Designing a minibinder against an OsmC family peroxiredoxin

The target, an OsmC family peroxiredoxin: MRKVGITTAKVHVELDYYLKGSVKQGTVENKVTEVRSDFTVESKDSDADVLEIIKIAKQGCFAENLVKNAVPLKSSCLLNGKEIDVT

The starting binder, 93 residues long: NLLPAIAQLAADTLIRLNRDAKDGRAATAVTVTVTIEKLESDDDDTRRYRITTDIELKFRDASSETQTEFLPAMDKVAIKAAIAAMVEPYLNN

The two are predicted to dock like this:
Amino acid sequence: MRKVGITTAKVHVELDYYLKGSVKQGTVENKVTEVRSDFTVESKDSDADVLEIIKIAKQGCFAENLVKNAVPLKSSCLLNGKEIDVT
Amino acid sequence: NLLPAIAQLAADTLIRLNRDAKDGRAATAVTVTVTIEKLESDDDDTRRYRITTDIELKFRDASSETQTEFLPAMDKVAIKAAIAAMVEPYLNN
């Protein structure tokens, strides 16, 4: 792993979503529509070296990759030790 | 889906940048701000929101060889706060 000096790092993340329907009637639909991230980095090292580290950090970020890629969800529920189907 | 994404993205990125820093060993300050904004909607049946997480890290001068590693415990507090903010609209609606 390449070592690069950083003096300041800032991350700004926005997540937009919507809700439709009625919680009372159990008809709620929700969806994340966009995620935006802004990074600000200060360093004494060269721009090329710092940029490479930022790219590697973003490539290894599980949260960013989950947002960018569809992943199948498998889900289960145990109620008092018994497997139940929740809908 | 909302609960892990924004806090995980910010925390993972900052932890990774801090770990790879060679001039500093530990963060000397962490500031985390989480906000939720209600956005305009064209449809009365649809409510739109924006969750914003701002994380700022400052690092010590590399000349301090006795400094401890960076502060991952502070990232847990930020993640917990972000999750609480994501859940709040569901509790009020």

The site has two main parts. An extended stretch of the target, from T7 to L19, pairs with the binder's second strand through backbone hydrogen bonds. Beside it lies a largely helical surface, including target I54, A57, C61 and A63, where the starting binder rests its first helix.

All structures and binding effects here come from a predictive model, and none from a laboratory experiment. Each mutant is made from the running best, initially the starting binder, and its mutations carry forward only if it improves on that design.

Mutant 1. In the binder's first helix, A5 grazes target A63 and I6 rests on target V13 and L15, while strand residue D54 hydrogen-bonds to target H12. Is any binding penalty predicted from A5D, I6L and D54H?

Result: Yes, a penalty is predicted. Binder D5 has no stable contact, L6 moves to target A63 and V67, and H54 loses the hydrogen bond. Losing that bond or the original packing could be responsible, but the effects cannot be separated.

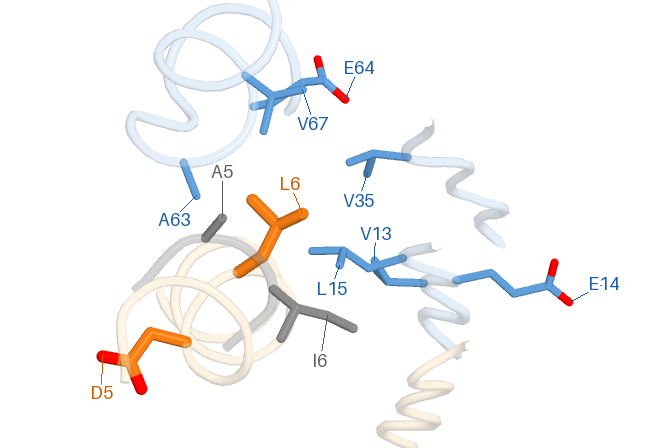
I6L and A5D near target V13, L15, A63 and V67, with old side chains gray, new ones orange and target residues blue. Here and below, any dashes link polar atoms that lie close in one sampled model; the text goes by what most predictions agree on, which may be fewer bonds.

Mutant 2. Binder Q8, in the first helix, touches target A63, while loop residue D23 and second-helix residue P89 have no lasting contact. Would the Q8I, D23Y, P89A mutant bind more weakly than the running best, or more strongly?

Result: Probably neither; the predictions are roughly equal. Binder I8 only brushes target A63, and the other new side chains find no partner.

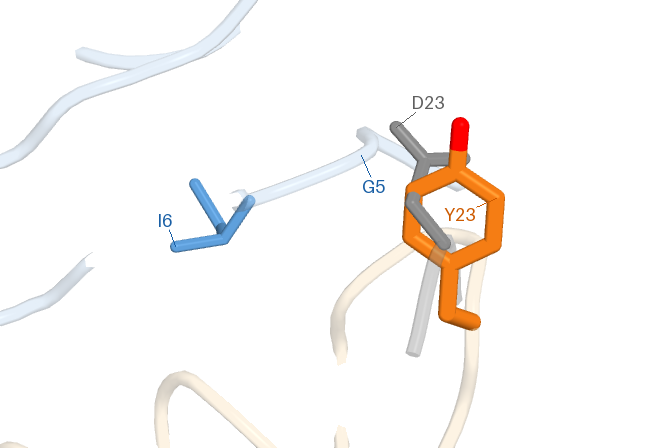
D23Y near target G5 and I6, with the old binder laid onto the new pose.

Mutant 3. Binder T46, in the pairing strand, lies against target Y18. Is T46M expected to increase affinity?

Result: No; no change is expected. The longer methionine also reaches target K20, but the binder shifts and sheds some first-helix contacts, which may cancel the gain.

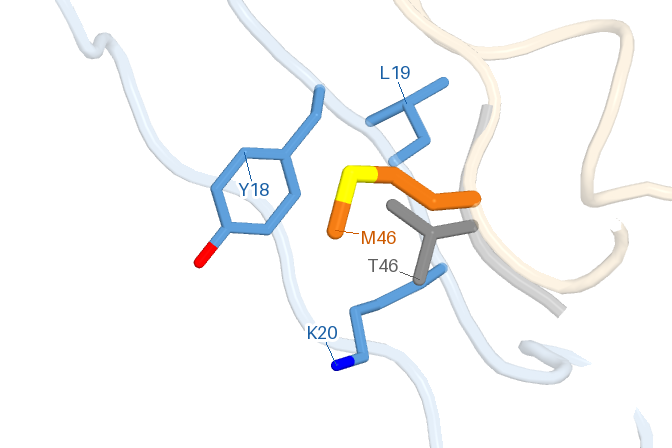
T46M beside target Y18, L19 and K20.

Mutant 4. Binder L2, early in the first helix, touches target Y17 and V32. Is any binding penalty predicted from L2F?

Result: None is predicted, and no bonus either. The phenylalanine merely skims target L15, suggesting that the leucine's contacts contribute little.

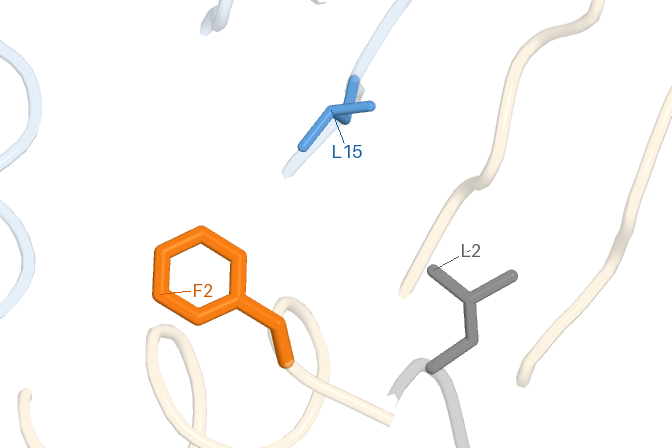
L2F near target L15, with the old binder overlaid on the new pose.

Mutant 5. Binder Y90, in the second helix, makes glancing contact with target L19. Would the Y90L mutant bind more weakly than the running best, or more strongly?

Result: Probably neither; modelled binding is about equal. The leucine has no persistent contact, and there seems to be little to lose here.

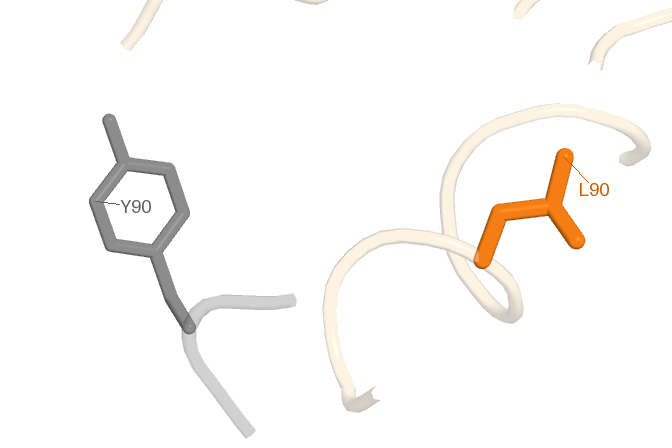
Y90L with the old binder laid onto the new pose and no target residue near enough to draw.

Mutant 6. In the binder's first helix, A10 grazes target V11 and V13 and D12 touches target C61, while second-helix Y90 brushes target L19. Are A10L, D12N and Y90H together expected to increase affinity?

Result: No; affinity is expected to stay much the same. In a shifted pose, binder L10 reaches target V11, F39, K58 and C61, but binder N12 and H90 disengage. Gains and losses may balance.

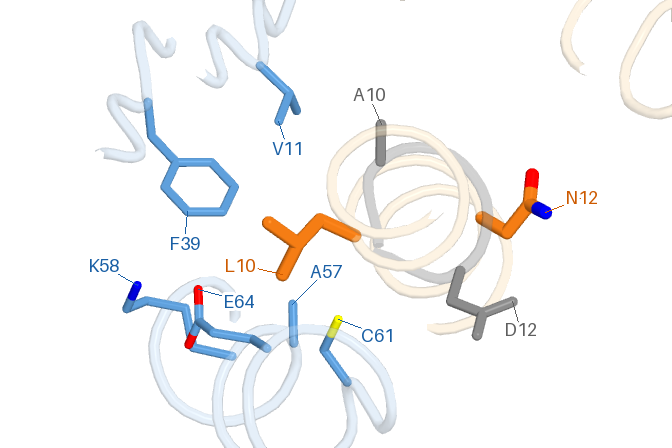
A10L and D12N near target V11, F39, K58 and C61, with the old binder overlaid on the new pose.

Mutant 7. Binder P89, late in the second helix, has no regular partner on the target. Is any binding penalty predicted from P89E?

Result: Neither a penalty nor a bonus is predicted. Like the earlier alanine, glutamate stays out of contact, which probably explains the indifference.

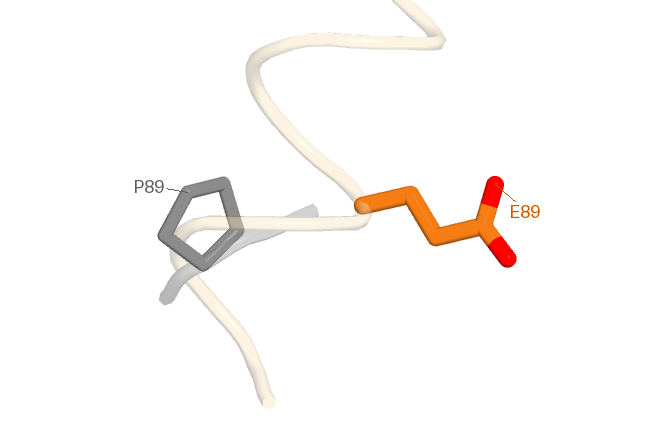
P89E with the old binder laid onto the new pose and no target residue within drawing range.

Mutant 8. In the binder's first helix, I6 rests on target V13 and L15, and D20 makes a backbone hydrogen bond with target V4. Strand residue T53 pairs with target V13. Would the I6F, D20L, T53V mutant bind more weakly than the running best, or more strongly?

Result: More strongly, the model predicts, and all three mutations carry forward. Binder F6 keeps the same partners and V53 keeps the backbone pairing, while L20 exchanges the hydrogen bond for packing against target I53, I56 and A57. Leucine suits that nonpolar patch better than a charged aspartate, and valine favors strands. Either could help, but no mutation is tested alone.

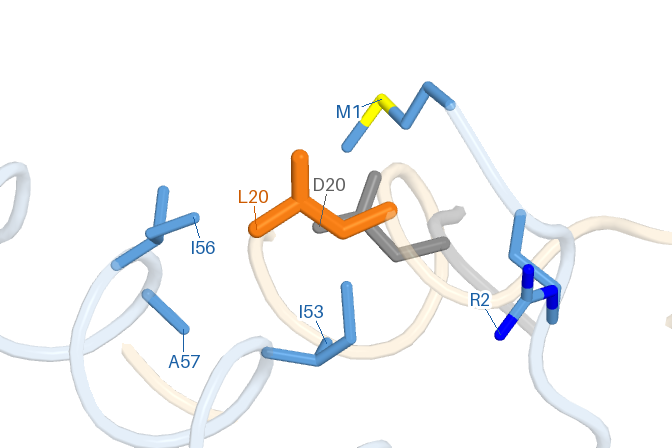
D20L beside target I53, I56 and A57.

Mutant 9. Binder P72 sits in the second helix without a stable target contact. Is P72N expected to increase affinity?

Result: Yes, an increase is expected, and this becomes the running best. Binder N72 hydrogen-bonds to the backbone of target A57 and G60 and lies against target A57 and C61. The pose changes: the first helix loses contacts, and the second helix now lies along the target. Asparagine's amide offers hydrogen bonds that proline cannot, and removing a proline may also steady the helix.

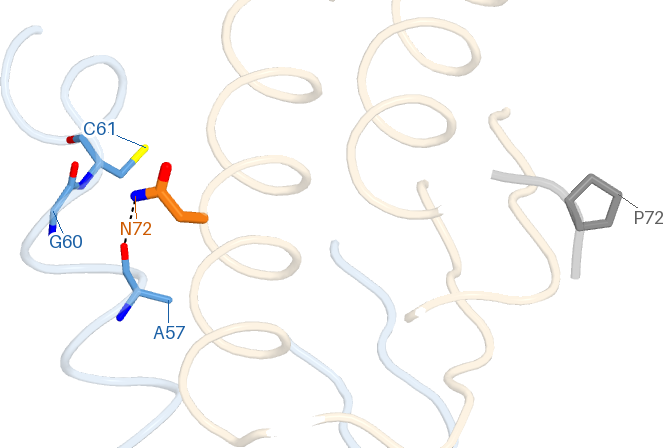
P72N beside target A57, G60 and C61, with the old binder overlaid on the new pose.

Mutant 10. Binder strand residue Y49 both pairs with the backbone of target Y17 and leans against that residue. Is any binding penalty predicted from Y49R?

Result: Yes, the model predicts a penalty. Arginine keeps both interactions, but the binder moves, and its R50, E56 and D61 lose packing with target D16, T8 and K3, respectively. An aromatic ring may seat the strand better, though the local contacts do not explain the drop.

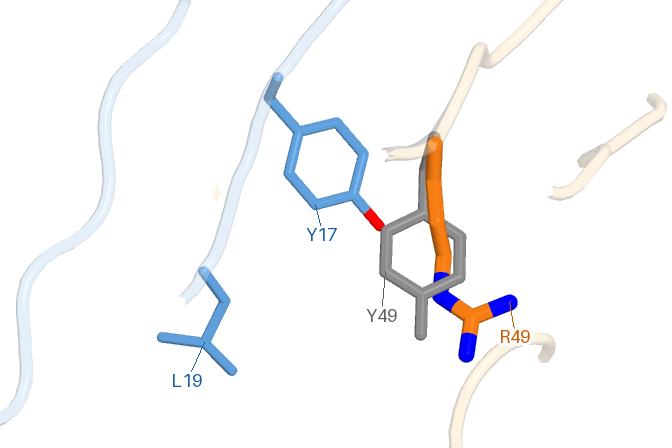
Y49R beside target Y17 and L19.

Mutant 11. Binder strand residue R50 forms salt bridges with target E14 and D16, close to the like-charged target R36. Would the R50N mutant bind more weakly than the running best, or more strongly?

Result: Much more weakly, according to the prediction. Asparagine hydrogen-bonds to both acids, but the salt bridges disappear and the pose shifts. Attraction to the acidic pair apparently outweighs any repulsion from target R36.

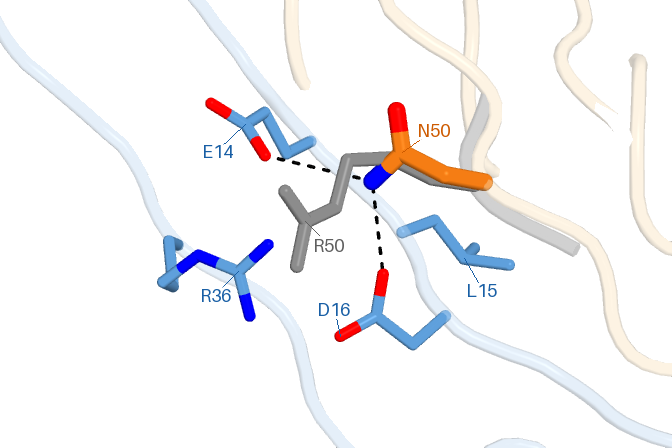
R50N near target E14, L15, D16 and R36.

Mutant 12. Binder R47, near the start of the strand, pairs with the backbone of target L19. Is R47W expected to increase affinity?

Result: No; a decrease is expected. The backbone pairing survives, but the binder shifts, its T46 leaves target K20, and its R50 loses the salt bridge to target E14. The bulky tryptophan may unsettle this end of the strand.

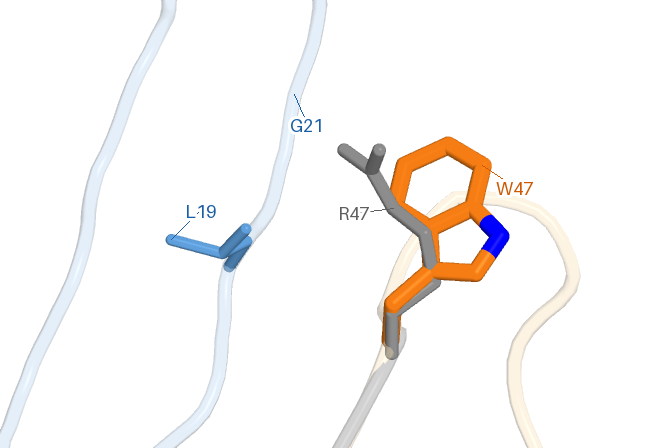
R47W near target L19 and G21.

Mutant 13. On the binder strand, I51 pairs with target L15 and touches target Y17, while F59 pairs with target T7 and covers target I6 and T7. Binder N72 bonds to the backbone of target A57 and G60. Is any binding penalty predicted from I51H, F59I and N72S?

Result: Yes, a large penalty is predicted. Both strand positions stay paired, and binder H51 even adds a hydrogen bond to target Y17. However, binder I59 packs only against target I6, and binder S72 loses contact. Serine may be too short and histidine too polar, but the blame cannot be assigned to one mutation.

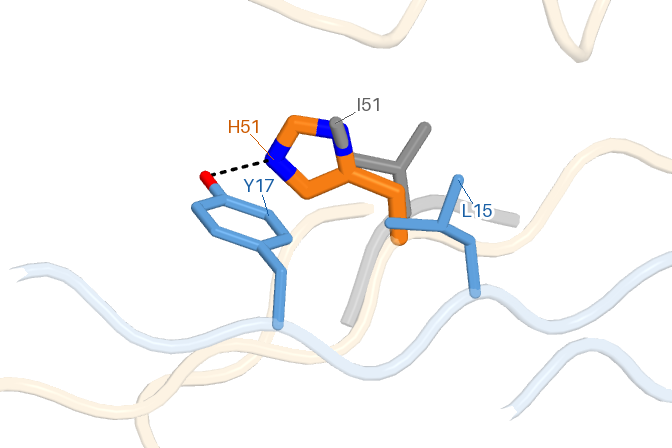
I51H beside target L15 and Y17.

Mutant 14. Binder M86, in the second helix, nestles against target L15, Y17 and V32. Would the M86A mutant bind more weakly than the running best, or more strongly?

Result: More weakly, as modelled. Alanine holds none of those contacts, and the pose changes. Its methyl group is probably too small to reach this hydrophobic patch.

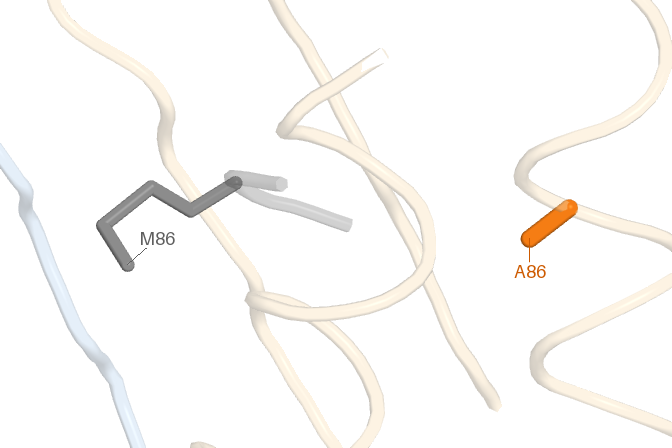
M86A with the old binder laid onto the new pose and no target residue close enough to show.

Mutant 15. Binder strand residues Y49 and L57 pair with target Y17 and A9, respectively, and second-helix L71 touches target I54 and A57. Are Y49R, L57I and L71M together expected to increase affinity?

Result: No; affinity is expected to fall. The pairing persists in a shifted pose, and binder I57 adds packing against target A9, but binder M71 comes away from the target. Y49R is unfavorable alone, so the roles of the other two remain uncertain.

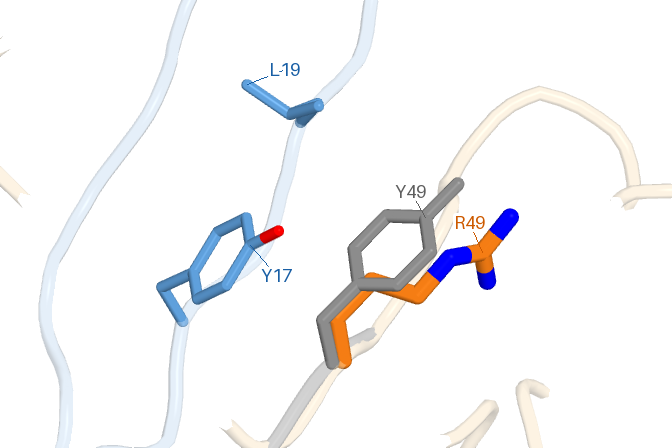
Y49R in this mutant, near target Y17 and L19.

Mutant 16. Binder loop residue D45 skims target L19, K20 and G21. Binder I51 pairs with target L15 and touches target Y17, and second-helix M74 lies across target A9, K10 and V11. Is any binding penalty predicted from D45E, I51Q and M74F?

Result: Yes, the predicted penalty is large. Binder E45 behaves much as before, Q51 stays paired but loses target Y17, and F74 has no steady contact in the altered pose. Both mutants with a polar residue at binder position 51 fare very poorly, hinting at a nonpolar preference, though neither isolates it.

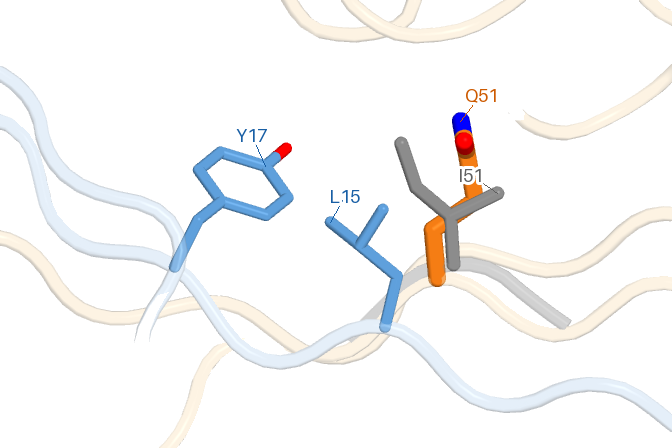
I51Q near target L15 and Y17.

Mutant 17. Binder strand residue K58 grazes target T7 and T8, loop residue D61 forms a salt bridge with target K3, and M86 rests on target L15, Y17 and V32. Would the K58E, D61R, M86Q mutant bind more weakly than the running best, or more strongly?

Result: Weaker binding is predicted. Binder E58 only brushes target T7, while binder R61 and Q86 disengage. Reversing the charge at position 61 removes a salt bridge, and polar glutamine is a poor match for a hydrophobic patch, so either could contribute.

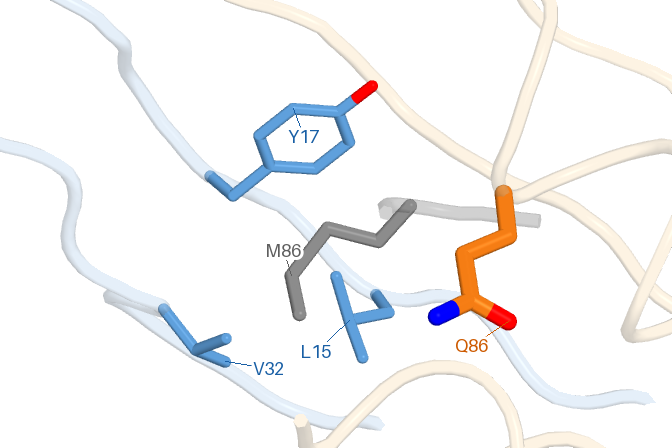
M86Q near target L15, Y17 and V32.

Mutant 18. Binder T68, in the second helix, sits against target I56 and A57. Is T68I expected to increase affinity?

Result: Yes, an increase is expected, and the mutation is kept. Isoleucine retains both partners and adds target I53, although binder N72 no longer touches target C61. A larger, wholly nonpolar side chain probably covers this patch better than threonine does.

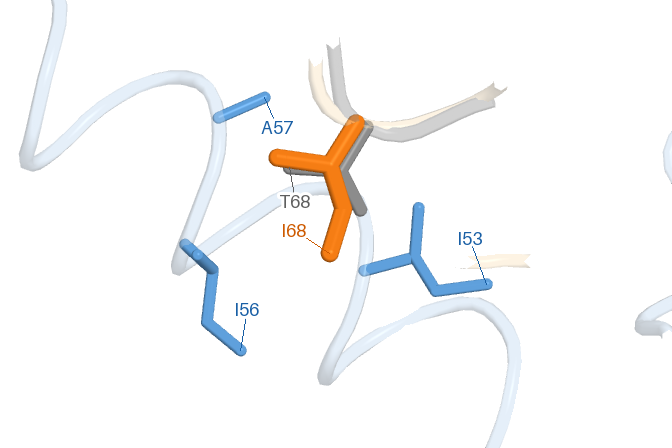
T68I beside target I53, I56 and A57.

The overall best design carries I6F, D20L, T53V, T68I and P72N. It is predicted to bind far better than the starting binder, with a confidently modelled interface. Its sequence is: NLLPAFAQLAADTLIRLNRLAKDGRAATAVTVTVTIEKLESDDDDTRRYRITVDIELKFRDASSETQIEFLNAMDKVAIKAAIAAMVEPYLNN

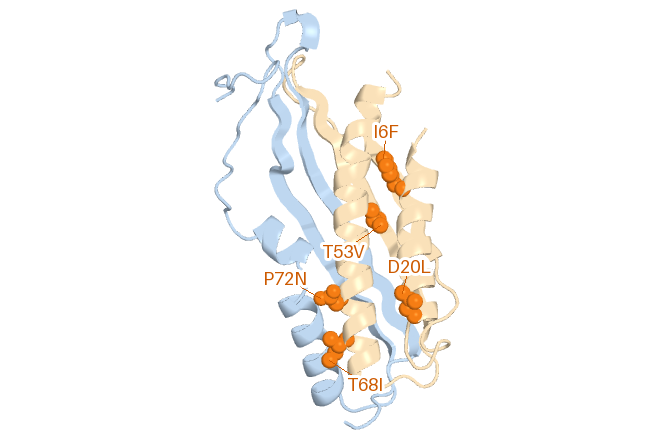
The final complex, with the target pale blue, the binder pale orange and side chains that differ from the start as orange spheres.

The predictions favor a binder that pairs a strand with target T7 to L19 and lays a helix over the neighboring surface. In the final design the second helix fills that role, and first-helix F6 and L20 are no longer among the interface residues. Along the binder strand, the clearest preference is for a positive charge at 50, facing target E14 and D16. Tyrosine is favored over arginine at 49, arginine over tryptophan at 47 and, less certainly, a nonpolar residue at 51.

On the binder's second helix, the predictions favor isoleucine at 68 against target I53, I56 and A57, asparagine at 72 to bond with the target backbone, and a long nonpolar side chain at 86 against target L15, Y17 and V32. Binder F59, D61, L71 and M74 also look worth keeping, though the evidence comes only from combined mutations. The changes to avoid are those that remove salt bridges or put small or polar residues on the hydrophobic patches, since intact backbone pairing alone does not preserve predicted affinity.